The target was a bacterial cupin type-2 domain-containing protein.

Target sequence: MPTESTDDYDHLYVTEERRTLAEAPGLRVRILGLSQSQNVPWHTHSEITDTFFCMEGPMEIHMLEPKEAVLLQPGGSYSVEPQRPHFVQGETGGACRFMVVQGVGTYDYLPLKP

Starting minibinder sequence: MARSRRRRELSAEEWARRFREARELVFEEAEETLSLEEMERVLERLGEAILELADFDPSEEKAFRRVRREAVEEARRRYERRRRRR

Structure prediction before any mutation:
């Protein structure tokens, strides 16, 4: 089972691809692939910064506090600071593929409740 | 009440090893889709995260920055070799 990793939070949303490229205390690197209509639901992280690198897209990152949205073309990158609510999908809910560097700190995934 | 906040969960050597392993997986999975510039940014971000986490002393930091520089140079060599293949 070399292509997927499991942790306490992976079951909270569905992805087409989820591959862990590196993992160490306080740092994780993954590739996520989202198919049409898949997304990373609204959530926060208490300690880590998410840094996204768009590989196939475009991809959208929607944020709150303050409300903001960015569109990344393949090759674009963007960092979301700790505790900032964010939501990720392909452009208009389409497919995308990105690498995310998650750190530094203990990883968690704290869903927002609308 | 001042407890040492620096916990050395991984040695400098182990951090370097994990960085190089991550580098190889990033190359394998992404070099067909990312440009050299995009690959360099991934490696830089990964290296900066490690520098923040590891809290290296100055000697260790210098050594790790060399490891990161070597990764960028290797990326450049890989991309040049792929460009010249026919």
């Amino acid at each position: 089972m070399p292509t997927e990793s499991t942790d306490d939070y992976d079951h909270l949303y569905v992805t087409e691809e989820r591959r862990t490229l590196a993992e160490a205390p306080g740092l994780r690197v993954r590739i996520l692939g989202l198919s049409q209509s898949q997304n990373v639901p609204w959530h926060t992280h208490s300690e880590i910064t998410d840094t996204f690198f768009c590989m196939e897209g475009p991809m959208e990152i929607h944020m709150l506090e303050p409300k903001e949205a960015v569109l990344l073309q393949p090759g674009g990158s963007y960092s979301v600071e700790p505790q900032r609510p964010h939501f990720v999908q392909g452009e208009t809910g389409g497919a995308c593929r990105f690498m995310v560097v998650q750190g530094v700190g203990t990883y968690d995934y704290l869903p927002l409740k609308p | 009440m001042a407890r040492s906040r620096r916990r050395r969960e991984l040695s400098a050597e182990e951090w370097a090893r994990r960085f190089r392993e991550a580098r190889e997986l990033v190359f394998e999975e992404a070099e067909e889709t990312l440009s050299l510039e995009e690959m360099e940014r991934v490696l830089e971000r990964l290296g900066e995260a490690i520098l923040e986490l590891a809290d290296f002393d100055p000697s260790e930091e210098k050594a790790f920055r060399r490891v990161r520089r070597e990764a960028v140079e290797e990326a450049r060599r890989r991309y040049e070799r792929r460009r010249r293949r026919r």

All structures and binding changes described here were predicted by computation, not observed in experiments.

All told, the variant with R to D at binder position 41 and L to D at position 46 was predicted to bind more weakly than the starting design. Both positions lay in helix 2. Neither design could be placed reliably on the target, so no contact explained the loss.

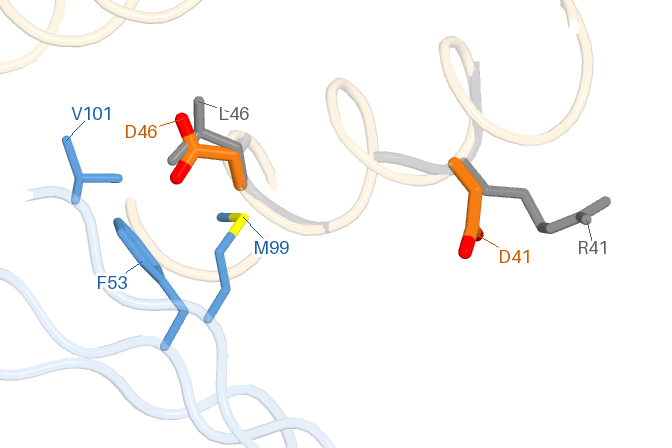
R to D at position 41 and L to D at position 46, with old side chains gray, new ones orange, and target F53, M99 and V101 blue. Here and below, any dashes link polar atoms that lie close in one sampled model; the text counts only contacts that most of the models share.

Substituting A to V at position 30, in helix 1, and R to L at position 45, in helix 2, left predicted affinity about the same. The binding arrangement remained uncertain, and the starting design was retained.

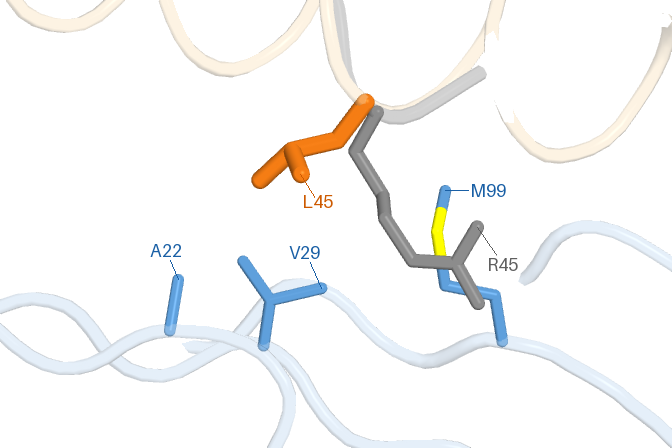
R to L at position 45, with target A22, V29 and M99.

Introducing V to I at position 42 and A to V at position 49 gave tighter predicted binding. Helix 2 now had a defined seat, with I42 against target F53 and G75, and V49 against target T51 and V101. The larger nonpolar side chains probably fitted the target's strands better, though neither could be credited alone. Both were carried forward.

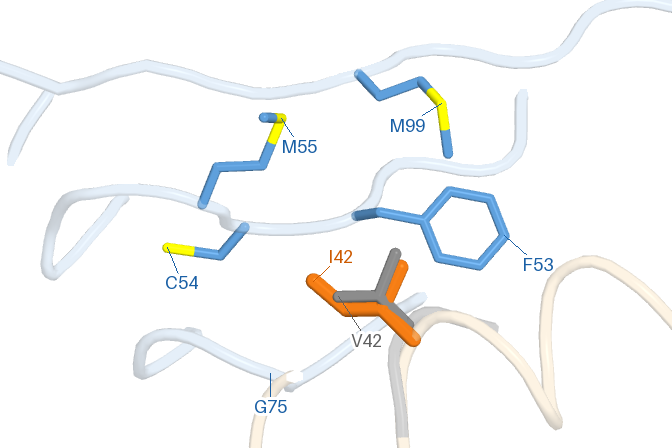
V to I at position 42, with target F53, M55 and G75.

With R to I at position 6 and E to Q at position 38, the binder was a looser predicted partner than the best design so far. Its loop residue R6 had made no lasting contact, whereas E38, in helix 2, had rested on target P74 and G75. The variant's own placement was unclear.

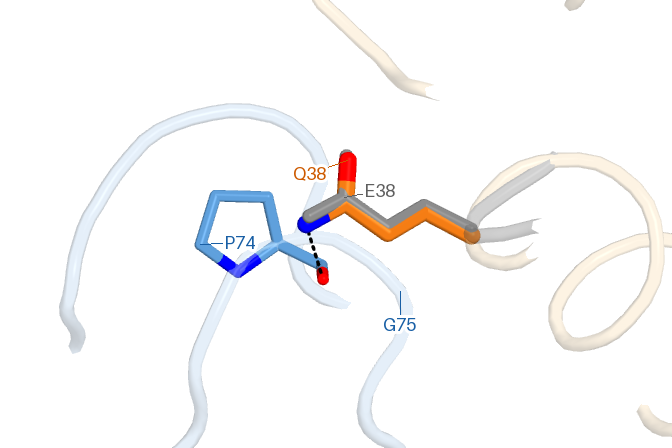
E to Q at position 38, with target P74 and G75.

The variant with A to I at position 22 and L to F at position 46 was predicted to bind far more strongly. In helix 1, A22 had only grazed target L21 and V29, while I22 packed against them. Binder F46 kept the leucine's contacts with target F53 and M99 and also reached V29 and V101. Together they appeared to cover this hydrophobic surface more fully, and both were kept.

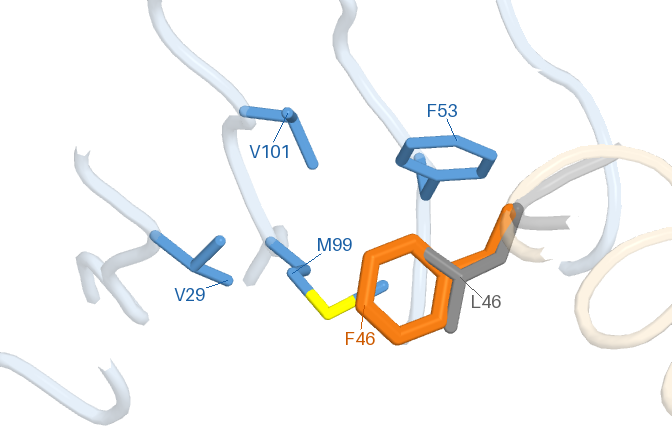
L to F at position 46, with target V29, F53, M99 and V101.

Substituting E to L at position 38 and R to M at position 45 severely compromised predicted affinity relative to the best design so far. Binder E38 had met target P74 and G75, while R45 had lain against target F53 and hydrogen-bonded to S79. Methionine could not donate that bond, a possible cause, although the variant could not be positioned reliably.

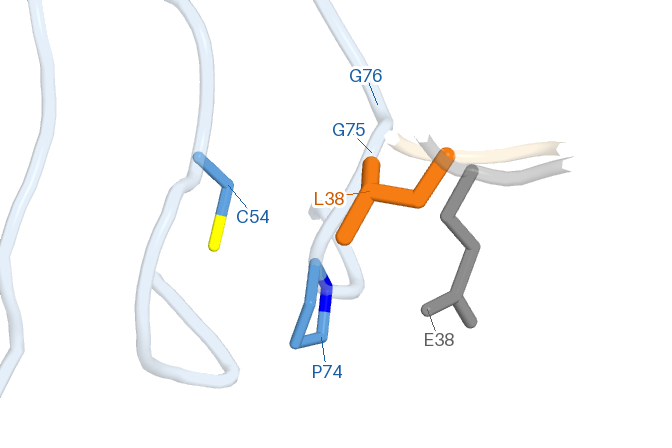
E to L at position 38, with target P74 and G75.

When E to Q at position 38 and K to R at position 62 were introduced, modelled binding became far looser. Binder Q38 still touched target P74 and G75 and even added a hydrogen bond to the P74 backbone. Position 62, in helix 3, made no stable contact before or after. The contacts did not explain the decline.

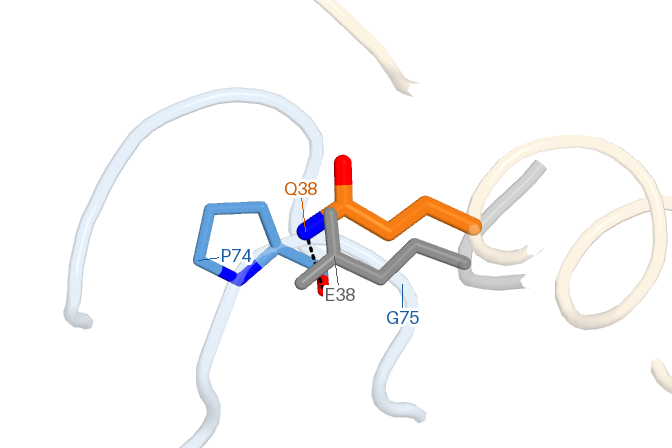
E to Q at position 38, with target P74 and G75.

Engineering in W to S at position 15 and R to D at position 45 made a looser predicted partner. In helix 1, the small serine lost the tryptophan's contact with target L27, and binder loop residues E9 and L10 released target P25 and A24. Binder D45 stayed against target F53 but hydrogen-bonded to S77 instead of S79. Either the lost packing or the altered polar contact could have been responsible.

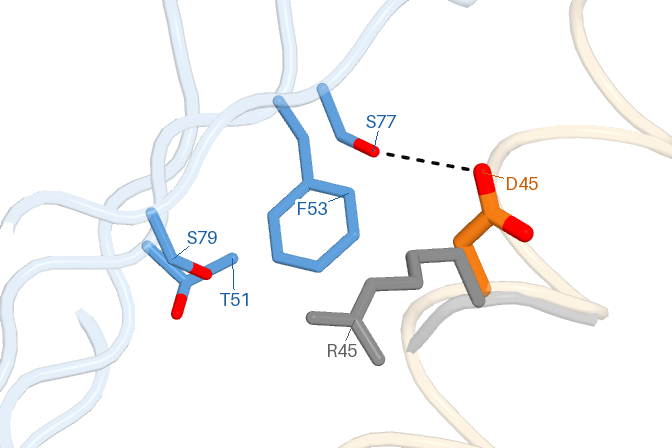
R to D at position 45, with target F53, S77 and S79.

Overall, the variant with L to F at position 34 and L to N at position 53 bound more weakly in the prediction. The binder shifted, and its loop position 34 traded target P74 for C54, M55 and G75. In helix 2, L53 had touched target L27, G103 and V104, but the polar asparagine kept only V104. Binder E29 and E38 also lost packing, and the new contacts apparently did not compensate.

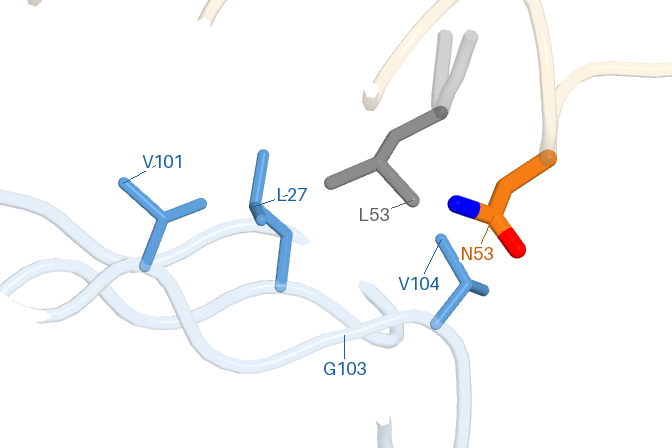
L to N at position 53, with target L27, G103 and V104.

The substitutions R to N at position 18 and E to Q at position 29 sharply reduced predicted affinity. In helix 1, R18 had merely brushed target A22 and E23, but E29 had formed a salt bridge with target R97. Losing that charge pair was a plausible cause, though no dependable complex emerged to show it.

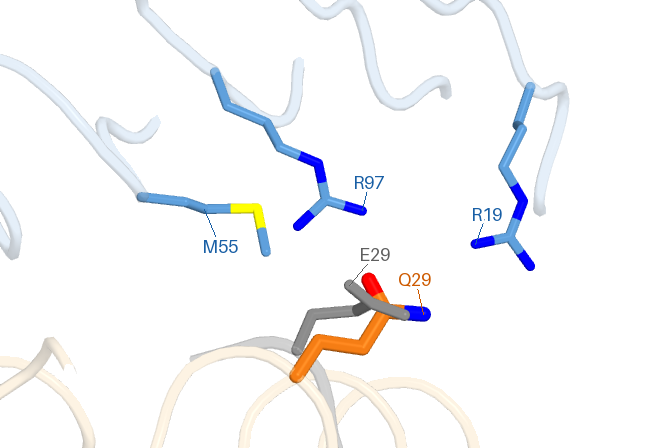
E to Q at position 29, with target R19, M55 and R97.

Introducing I to Y at position 42 and F to L at position 46 led to much looser predicted binding, with no clear placement. Binder I42 had sat against target G75, where tyrosine may have been too bulky. Leucine at 46 removed the ring that had spanned target V29, F53, M99 and V101.

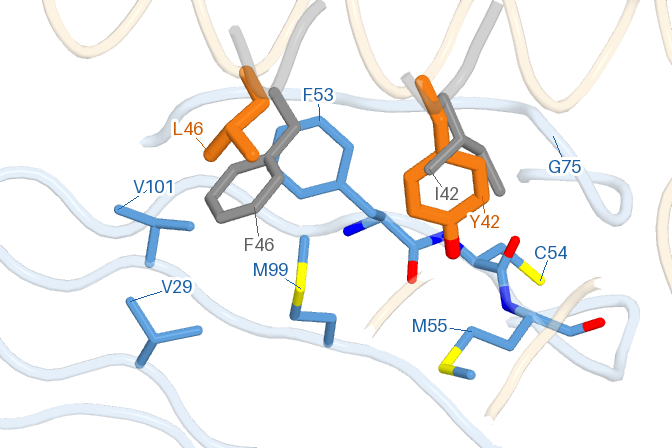
I to Y at position 42 and F to L at position 46, with target V29, F53, G75, M99 and V101.

Given R to Y at position 18 and L to K at position 53, the binder was expected to be a far looser partner. Its placement became uncertain. Since R18 had made only glancing contact, the likelier cost was putting a charge where L53 had met the nonpolar target residues L27, G103 and V104.

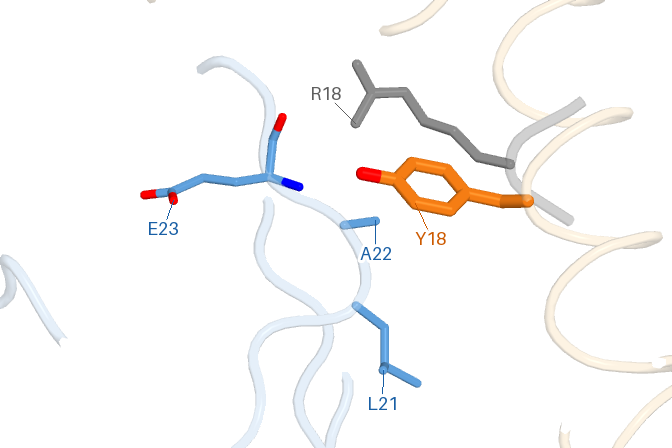
R to Y at position 18, with target L21, A22 and E23.

All told, the variant with V to T at position 26 and R to H at position 45 was computed to bind far more weakly. In helix 1, V26 had lightly touched target M99. Threonine added polarity there, and histidine may have been too short to replace the arginine's bond to target S79. Without a well-defined complex, both explanations stayed tentative.

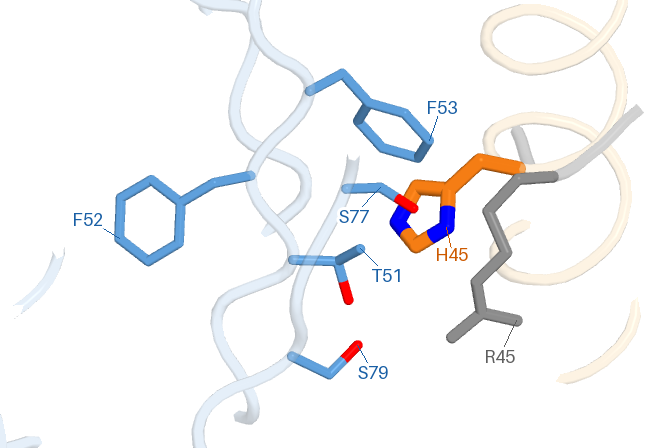
R to H at position 45, with target F53, S77 and S79.

Substituting E to R at position 38 and R to E at position 45 greatly lowered predicted affinity. The exchange preserved net charge but reversed the charges facing target P74 and G75 and target F53 and S79, leaving no settled binding arrangement. Local side-chain chemistry therefore seemed to matter beyond overall charge.

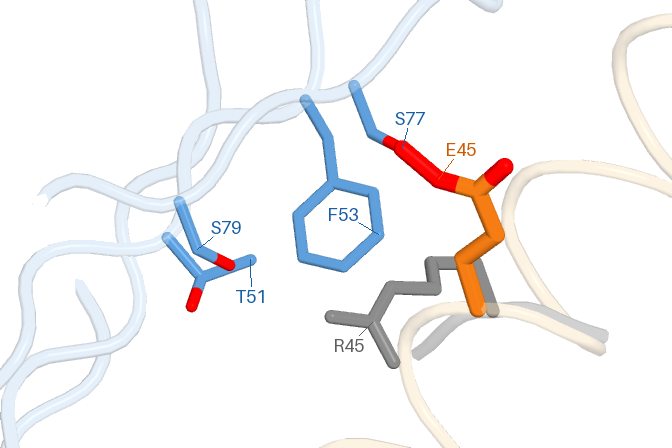
R to E at position 45, with target F53, S77 and S79.

When W to Y at position 15 and A to Y at position 30 were introduced, predicted binding became far tighter. Binder Y15 retained contact with target L27, packed against G26 and hydrogen-bonded to the G26 backbone. Where A30 had scarcely reached target M55, Y30 lay against M55, E56 and R97. Binder E29 switched its salt bridge from target R97 to R19, while binder V26 and I42 gained packing against target M55. The tyrosines probably suited these sites by combining a broad ring with a polar tip. Both were carried forward.

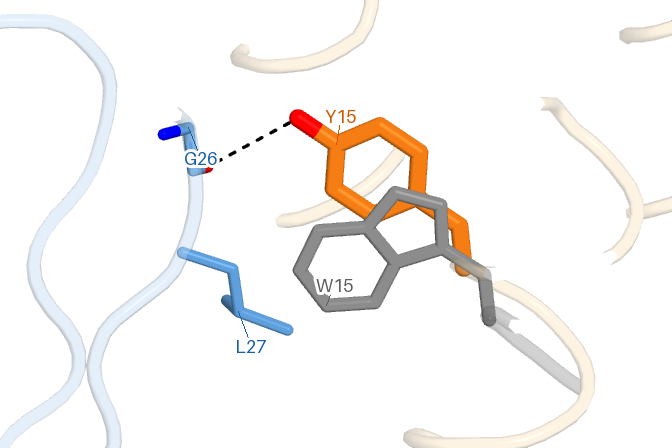
W to Y at position 15, with target G26 and L27.

Engineering in R to V at position 7 and E to Q at position 29 made a far looser predicted partner than the best design so far. Binder loop position 7 lost only a faint contact with target V104, but neutral Q29 gave up the salt bridge to target R19. Binder Y15 and V26 also lost packing. Both variants carrying Q29 had fared badly, suggesting that the charge mattered, although neither isolated it.

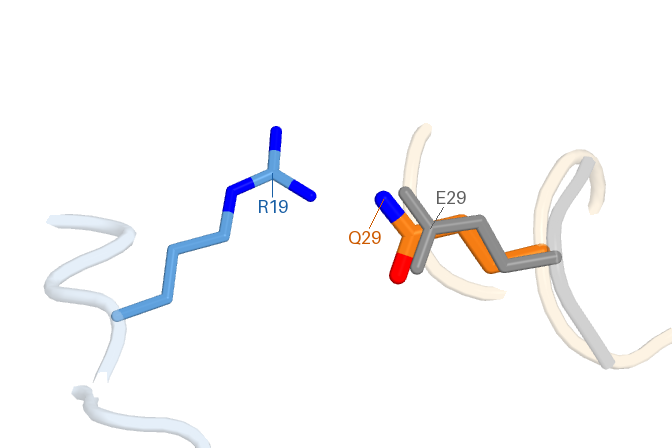
E to Q at position 29, with target R19.

The variant with Y to A at position 30 and V to A at position 49 was predicted to bind far more weakly. Binder A30 only skimmed target M55, losing E56 and R97, and A49 only skimmed target T51 and F53. Binder E29 regained its salt bridge with target R97, but this apparently could not offset the lost packing.

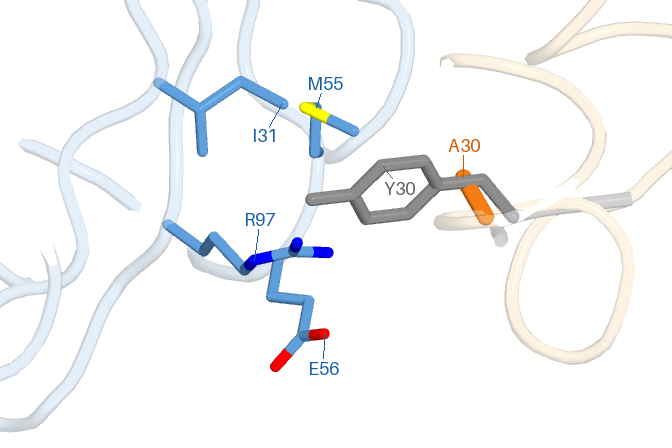
Y to A at position 30, with target M55, E56 and R97.

The best design overall, predicted to bind far more strongly than the start, had acquired Y15, I22, Y30, I42, F46 and V49.

Final sequence: MARSRRRRELSAEEYARRFREIRELVFEEYEETLSLEEMERILERFGEVILELADFDPSEEKAFRRVRREAVEEARRRYERRRRRR

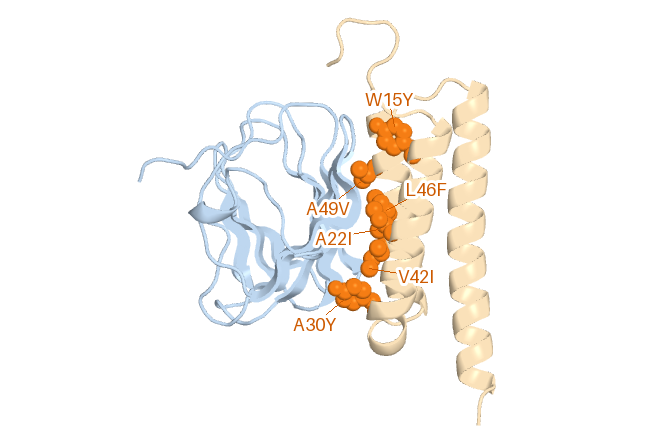
The final complex, with the target pale blue, the binder pale orange, and side chains that differ from the start as orange spheres.

The predictions favored a binder that covered the target's strands with nonpolar side chains: I22 against target L21 and V29, I42 against F53 and M55, aromatic F46 across V29, F53, M99 and V101, and V49 against T51. Around this core they favored tyrosines at binder positions 15 and 30, leucine at 53, glutamate at 29 paired with a target arginine, glutamate at 38 beside target P74 and G75, and arginine at 45 reaching target S79. Because substitutions came in pairs, these individual preferences remained inferences. The changes to avoid, by the same predictions, were shrinking the packing side chains, making position 53 polar, and neutralizing or reversing the charges at 29, 38 and 45 once the interface had formed.